# Reading a minibinder's interface with a bacterial regulator

The surface this binder covers, on a transcriptional regulator from Bacilli, is mostly loops. One is rich in aspartates, and another presents a phenylalanine near acidic strands. The binder, an 86-residue helical miniprotein, meets them with its first and third helices.

Target sequence: MTKAMVYKLLEEFNGTLALKDAKKVGISPVTIKRMVDRGELDREYPGFFTLPGQFPDELFMAQKKYERGIISHITALDLYDLTDMIPRQIDLTVPYGYHVSDKGLKEFAVELHYTKTEWYELGKVETNSRYGNPVVAYDPERTLCDIWNPWYNVEDEIKVKAIKNYMVSDRKNLRKLNEYRRILPTDKTMRSYIMALN

Starting binder: MGAGEEARRNAKANVLTREGMDLQRWLMRQQERKARGRGDPALEAEIARKFEAVLAKLRALPDTPNVRLLIYKHENRLAQYKAASQ

Every structure and outcome here is a computed prediction, with no laboratory measurement behind it. Each variant is made from, and compared with, the best design so far, called the template.

## The middle of helix 1

Problem: How would predicted binding shift with R25H and W26L?

Solution: It would probably strengthen. Binder Arg25 pairs with target Glu58 and hydrogen-bonds to the Pro87 backbone, whereas His25 bonds to target Asp78 and Arg130. The smaller Leu26 still rests against target Ile86, as tryptophan does. Either change could be responsible, and both enter the template.

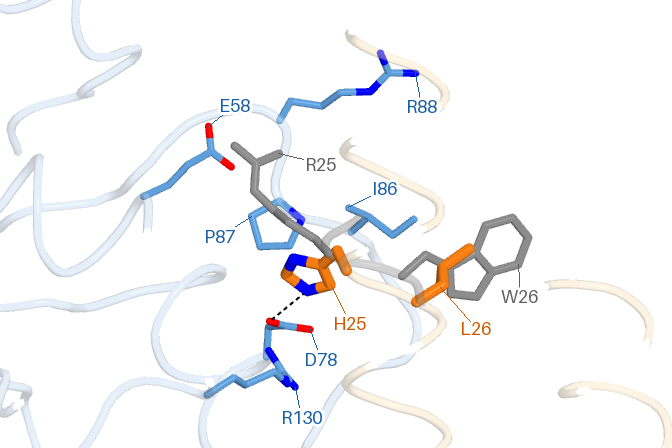
R25H and W26L near target Glu58, Asp78, Ile86 and Arg130, with old side chains gray, new ones orange and target residues blue. These views use one predicted model apiece and draw its polar contacts as dashes; the text follows the consensus of the predictions, so the two can differ.

Problem: Is Q24A predicted to weaken the interaction?

Solution: No, the modelled interaction tightens. Alanine gives up a hydrogen bond to target Tyr131 but stays against Phe55, whose ring may prefer a small nonpolar neighbour. Elsewhere, binder Lys73 gains bonds to target Asp42 and Thr50. Ala24 is kept.

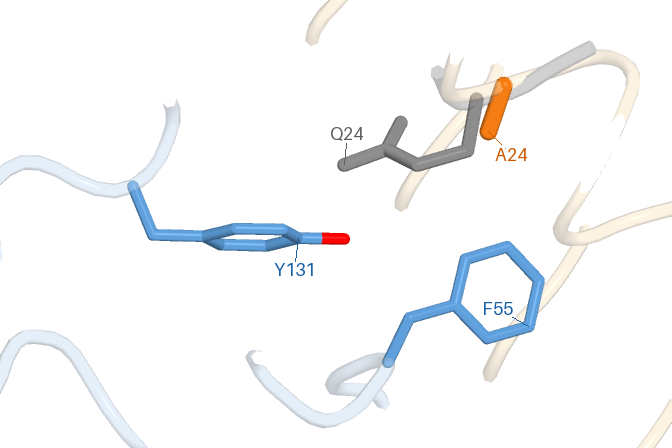
Q24A beside target Phe55 and Tyr131.

Problem: Does R29E make the modelled binder stickier?

Solution: No, it is predicted to be far less sticky. Binder Arg29 forms a salt bridge with target Asp78 and bonds to the backbone of Asp84 and Met85. The variant cannot be placed reliably, plausibly because this acidic patch repels glutamate.

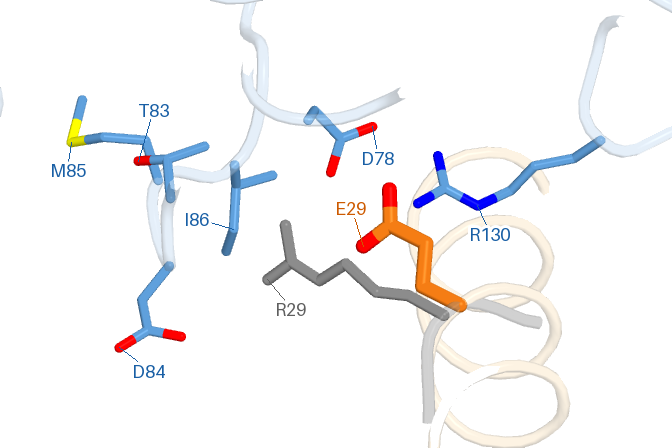
R29E laid onto the template's pose, near target Asp78, Asp84 and Met85.

Problem: How would predicted binding respond to H25W and R33I?

Solution: It would likely weaken greatly. Binder His25 loses its bonds to target Asp78 and Arg130, and binder Arg33 its salt bridges to target Asp81 and Asp84. The binder sits differently, with its Trp25 by target Glu58 and its Ile33 on target Tyr45. Added bulk, lost charge or both may be responsible.

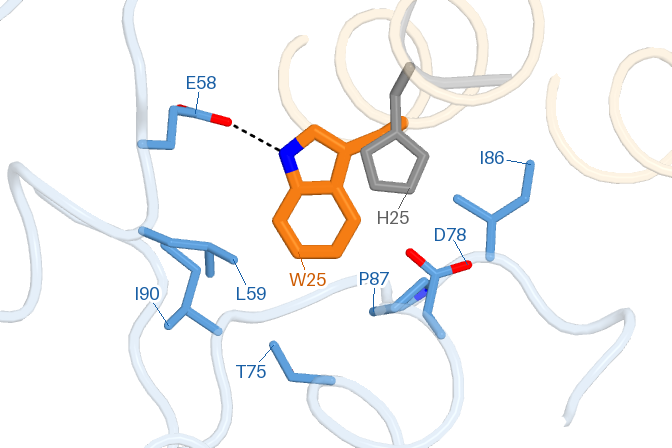
H25W among target Glu58, Leu59, Asp78, Pro87 and Ile90.

## Helix 3 and the charged stretch of helix 1

Problem: Are Y72F and K73G expected to weaken the interaction?

Solution: Yes, the prediction is far weaker, with no dependable binding arrangement. In the template, Tyr72 lies on target Pro52 and Gly53, while binder Lys73 pairs with target Asp42 and Glu44. Glycine removes that charge and may loosen the helix, although this pair does not separate the changes.

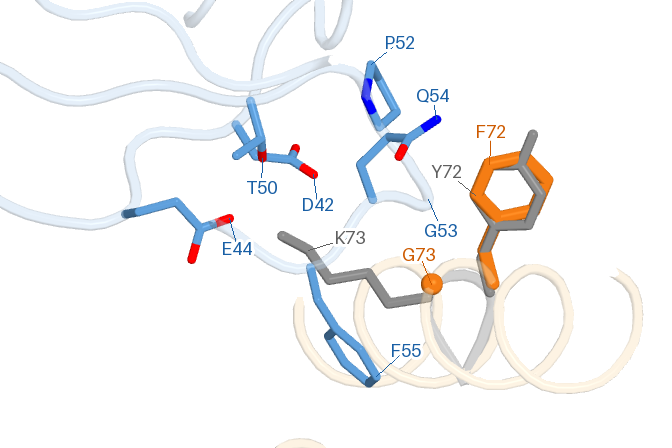
Y72F and K73G laid onto the template's pose, near target Asp42, Glu44 and Pro52.

Problem: Do E32D and R77W make the modelled binder stickier?

Solution: No, much less sticky by prediction, and its placement becomes uncertain. Binder Glu32 pairs with target Arg130, and binder Arg77 leans on target Phe55. Aspartate may fall short of its partner, or tryptophan may crowd the ring.

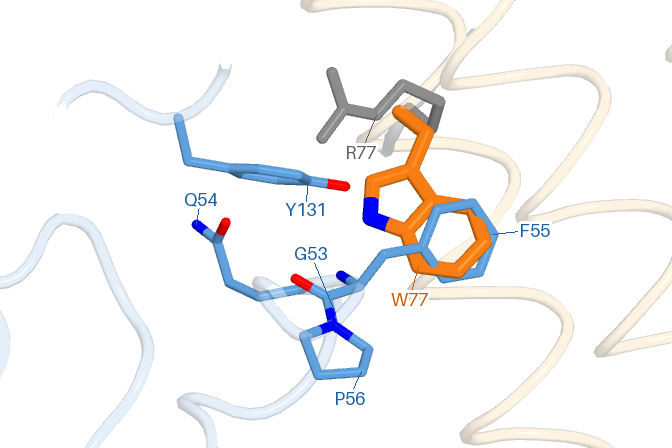
R77W laid onto the template's pose, near target Gln54, Phe55 and Pro56.

Problem: How would predicted binding shift with H25D and R33H?

Solution: It would probably fall sharply, and no trustworthy pose emerges. Aspartate puts negative charge where binder His25 bonds to target Asp78. A shorter, mostly neutral histidine also seems a poor substitute for binder Arg33 beside target Asp81 and Asp84.

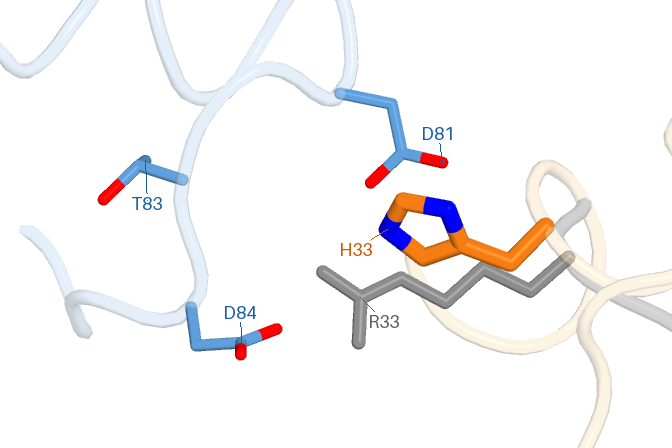
R33H laid onto the template's pose, near target Asp81, Thr83 and Asp84.

Problem: Do R29K and L69K weaken the computed interaction?

Solution: No, it is predicted to tighten. Binder Lys29 keeps the salt bridge to target Asp78 and adds one to Asp81, despite the like charge of target Arg130 nearby. Binder Lys69 leaves target Pro52 but still touches Asp42. The added charge pairing may help, though neither change is tested alone. Both join the template.

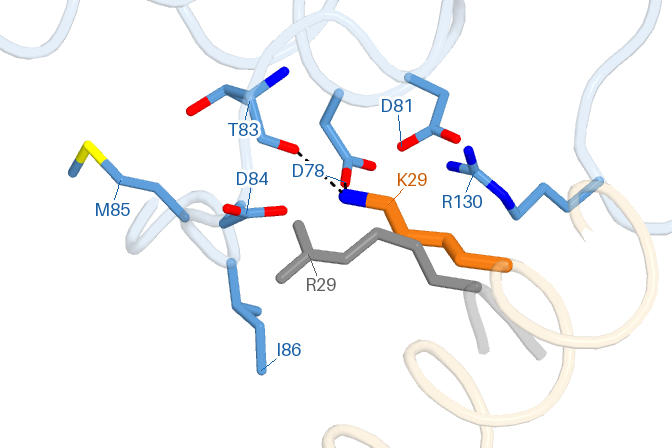
R29K among target Asp78, Asp81, Thr83 and Arg130.

Problem: Does D22E make the modelled binder stickier?

Solution: No, about equally sticky in the prediction. Binder Asp22 touches target Ile86, while glutamate finds no lasting partner. An acid against a hydrophobic side chain probably contributes little. The template keeps Asp22.

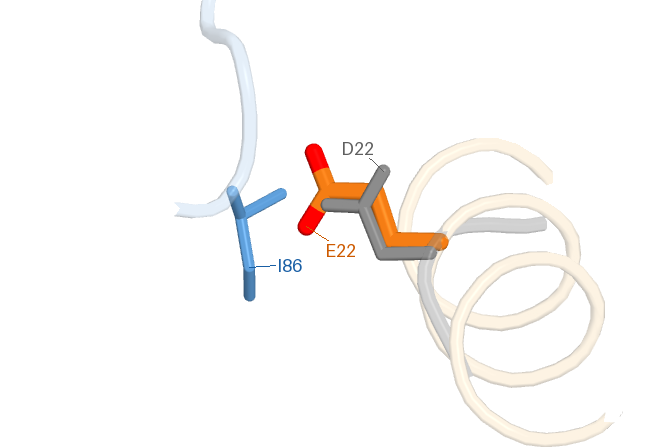
D22E beside target Ile86.

Problem: How would predicted binding respond to K73Y and N76T?

Solution: It would likely weaken a great deal. Binder Tyr73 hydrogen-bonds to target Asp42, Glu44 and Thr50, but cannot form lysine's salt bridges. Binder Thr76 touches target Gly53 without asparagine's backbone hydrogen bond. Broad contact apparently cannot replace these specific interactions.

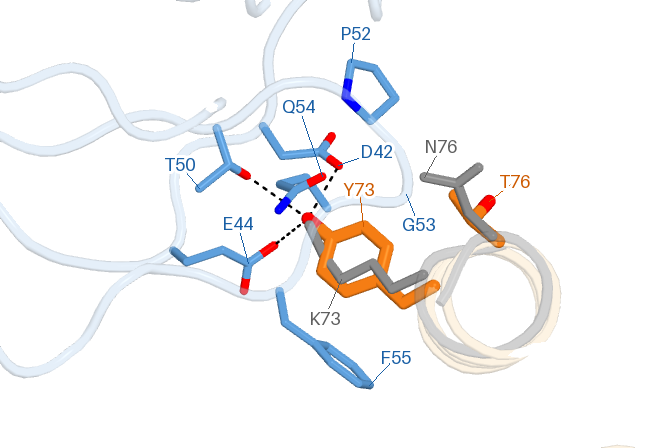
K73Y and N76T near target Asp42, Glu44, Thr50 and Gly53.

Problem: Is R36E expected to weaken the interaction?

Solution: No, the computed interaction is essentially unaffected. Binder Arg36 loses its salt bridge to target Asp81, but binder Lys29 and Arg33 also engage that aspartate, which may make the bridge dispensable. The template stays as it is.

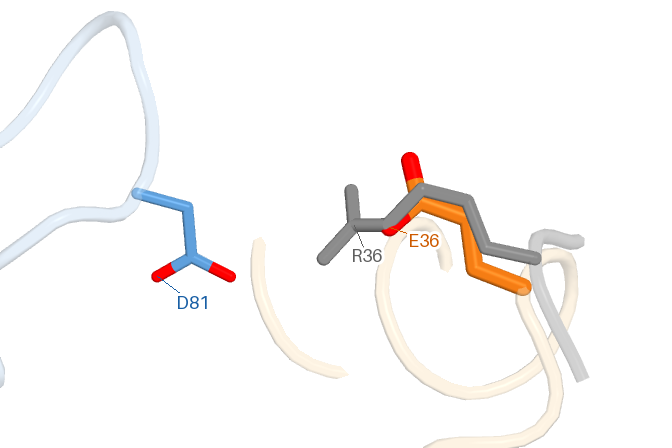
R36E beside target Asp81.

## Around target Arg130 and Pro52

Problem: Do D22F and M28L make the modelled binder stickier?

Solution: No, it is predicted to be less sticky. Binder Phe22 retains contact with target Ile86 and adds Arg88, while binder Leu28 touches target Arg130 and Tyr131 as methionine does. Binder His25 loses some packing, but the contacts offer no clear explanation.

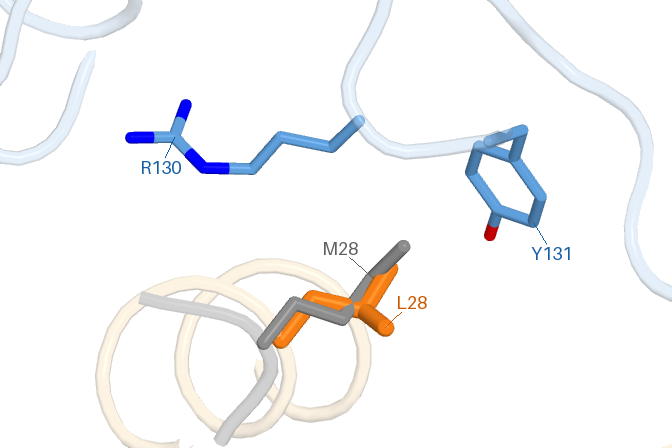
M28L beside target Arg130 and Tyr131.

Problem: How would predicted binding shift with E32R and Y72F?

Solution: It would probably not shift, and neither change is kept. Binder Arg32 only grazes target Arg130, losing glutamate's salt bridge, while binder Phe72 preserves the packing against target Pro52 and Gly53. This suggests, without proving, that K73G and R77W drive the losses in their earlier pairs.

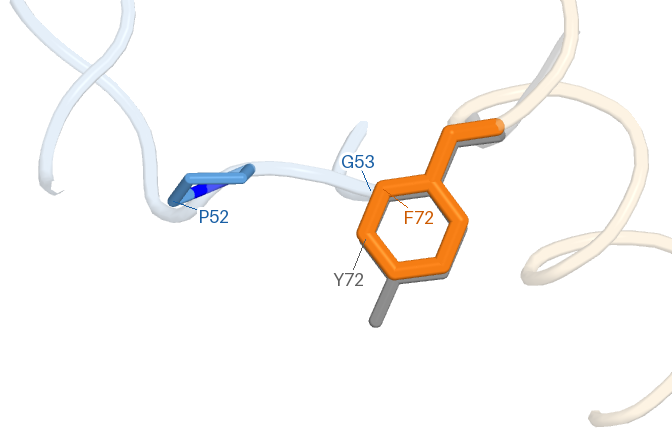
Y72F beside target Pro52 and Gly53.

Problem: Do H25Y and Y72G weaken the computed interaction?

Solution: Yes, they are predicted to weaken it. Binder Tyr25 keeps a hydrogen bond to target Asp78 and adds one to Arg130, but binder Gly72 loses target Pro52 and hardly reaches Gly53. The missing ring is a plausible cause, though tyrosine's bulk could also matter.

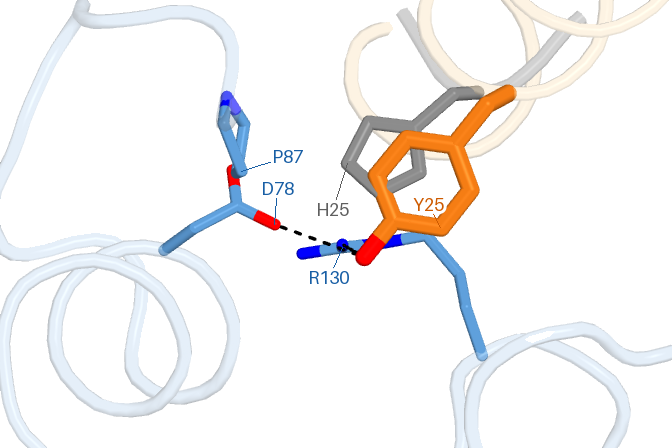
H25Y near target Asp78, Pro87 and Arg130.

Problem: Do M28V and K29L make the modelled binder stickier?

Solution: No, less sticky by prediction. The shorter Val28 loses target Tyr131 and only brushes Arg130. Binder Leu29 touches target Asp81 but forfeits the salt bridges to it and Asp78. Lost packing and lost charge may both contribute.

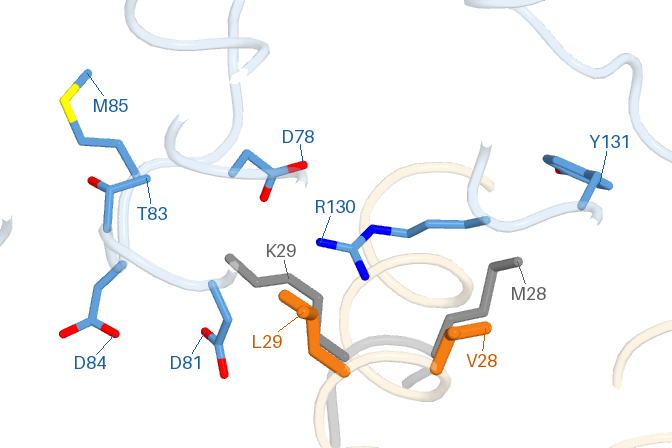
M28V and K29L near target Asp78, Asp81, Arg130 and Tyr131.

## The whole interface

The best design carries Q24A, R25H, W26L, R29K and L69K. It is predicted to bind far better than the starting binder, with a confidently modelled interface.

Final binder: MGAGEEARRNAKANVLTREGMDLAHLLMKQQERKARGRGDPALEAEIARKFEAVLAKLRALPDTPNVRKLIYKHENRLAQYKAASQ

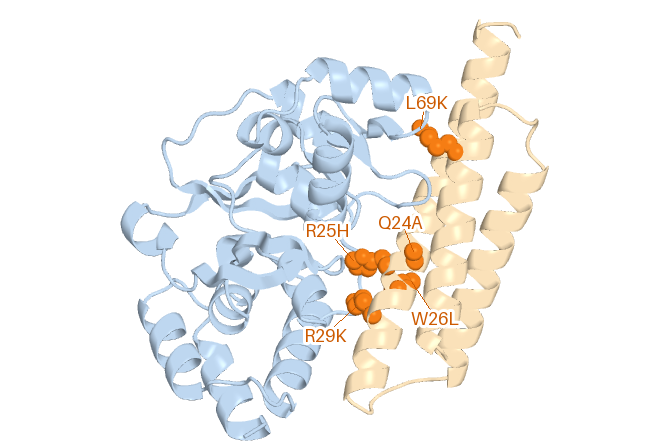
The final complex, with the target pale blue, the binder pale orange and side chains that differ from the start as orange spheres.

The predictions favor positive charge at two acidic patches: binder Lys29 and Arg33 facing target Asp78, Asp81 and Asp84, and binder Lys73 facing target Asp42 and Glu44. Around target Phe55, they favor a small alanine at binder position 24, the only improvement traced to a single change.

Paired changes give more tentative support to a compact hydrogen-bonding His25 on the binder, a nonpolar Leu26, a long, flexible Met28, an aromatic ring at 72 and an Asn76 that reaches the target backbone. Binder positions 22, 32 and 36 appear more forgiving.

The clearest thing to avoid is an acid at binder position 29. Variants that remove the positive charge at 29, 33 or 73, put aspartate at 25, or place tryptophan at 25 or 77 are all predicted to bind worse.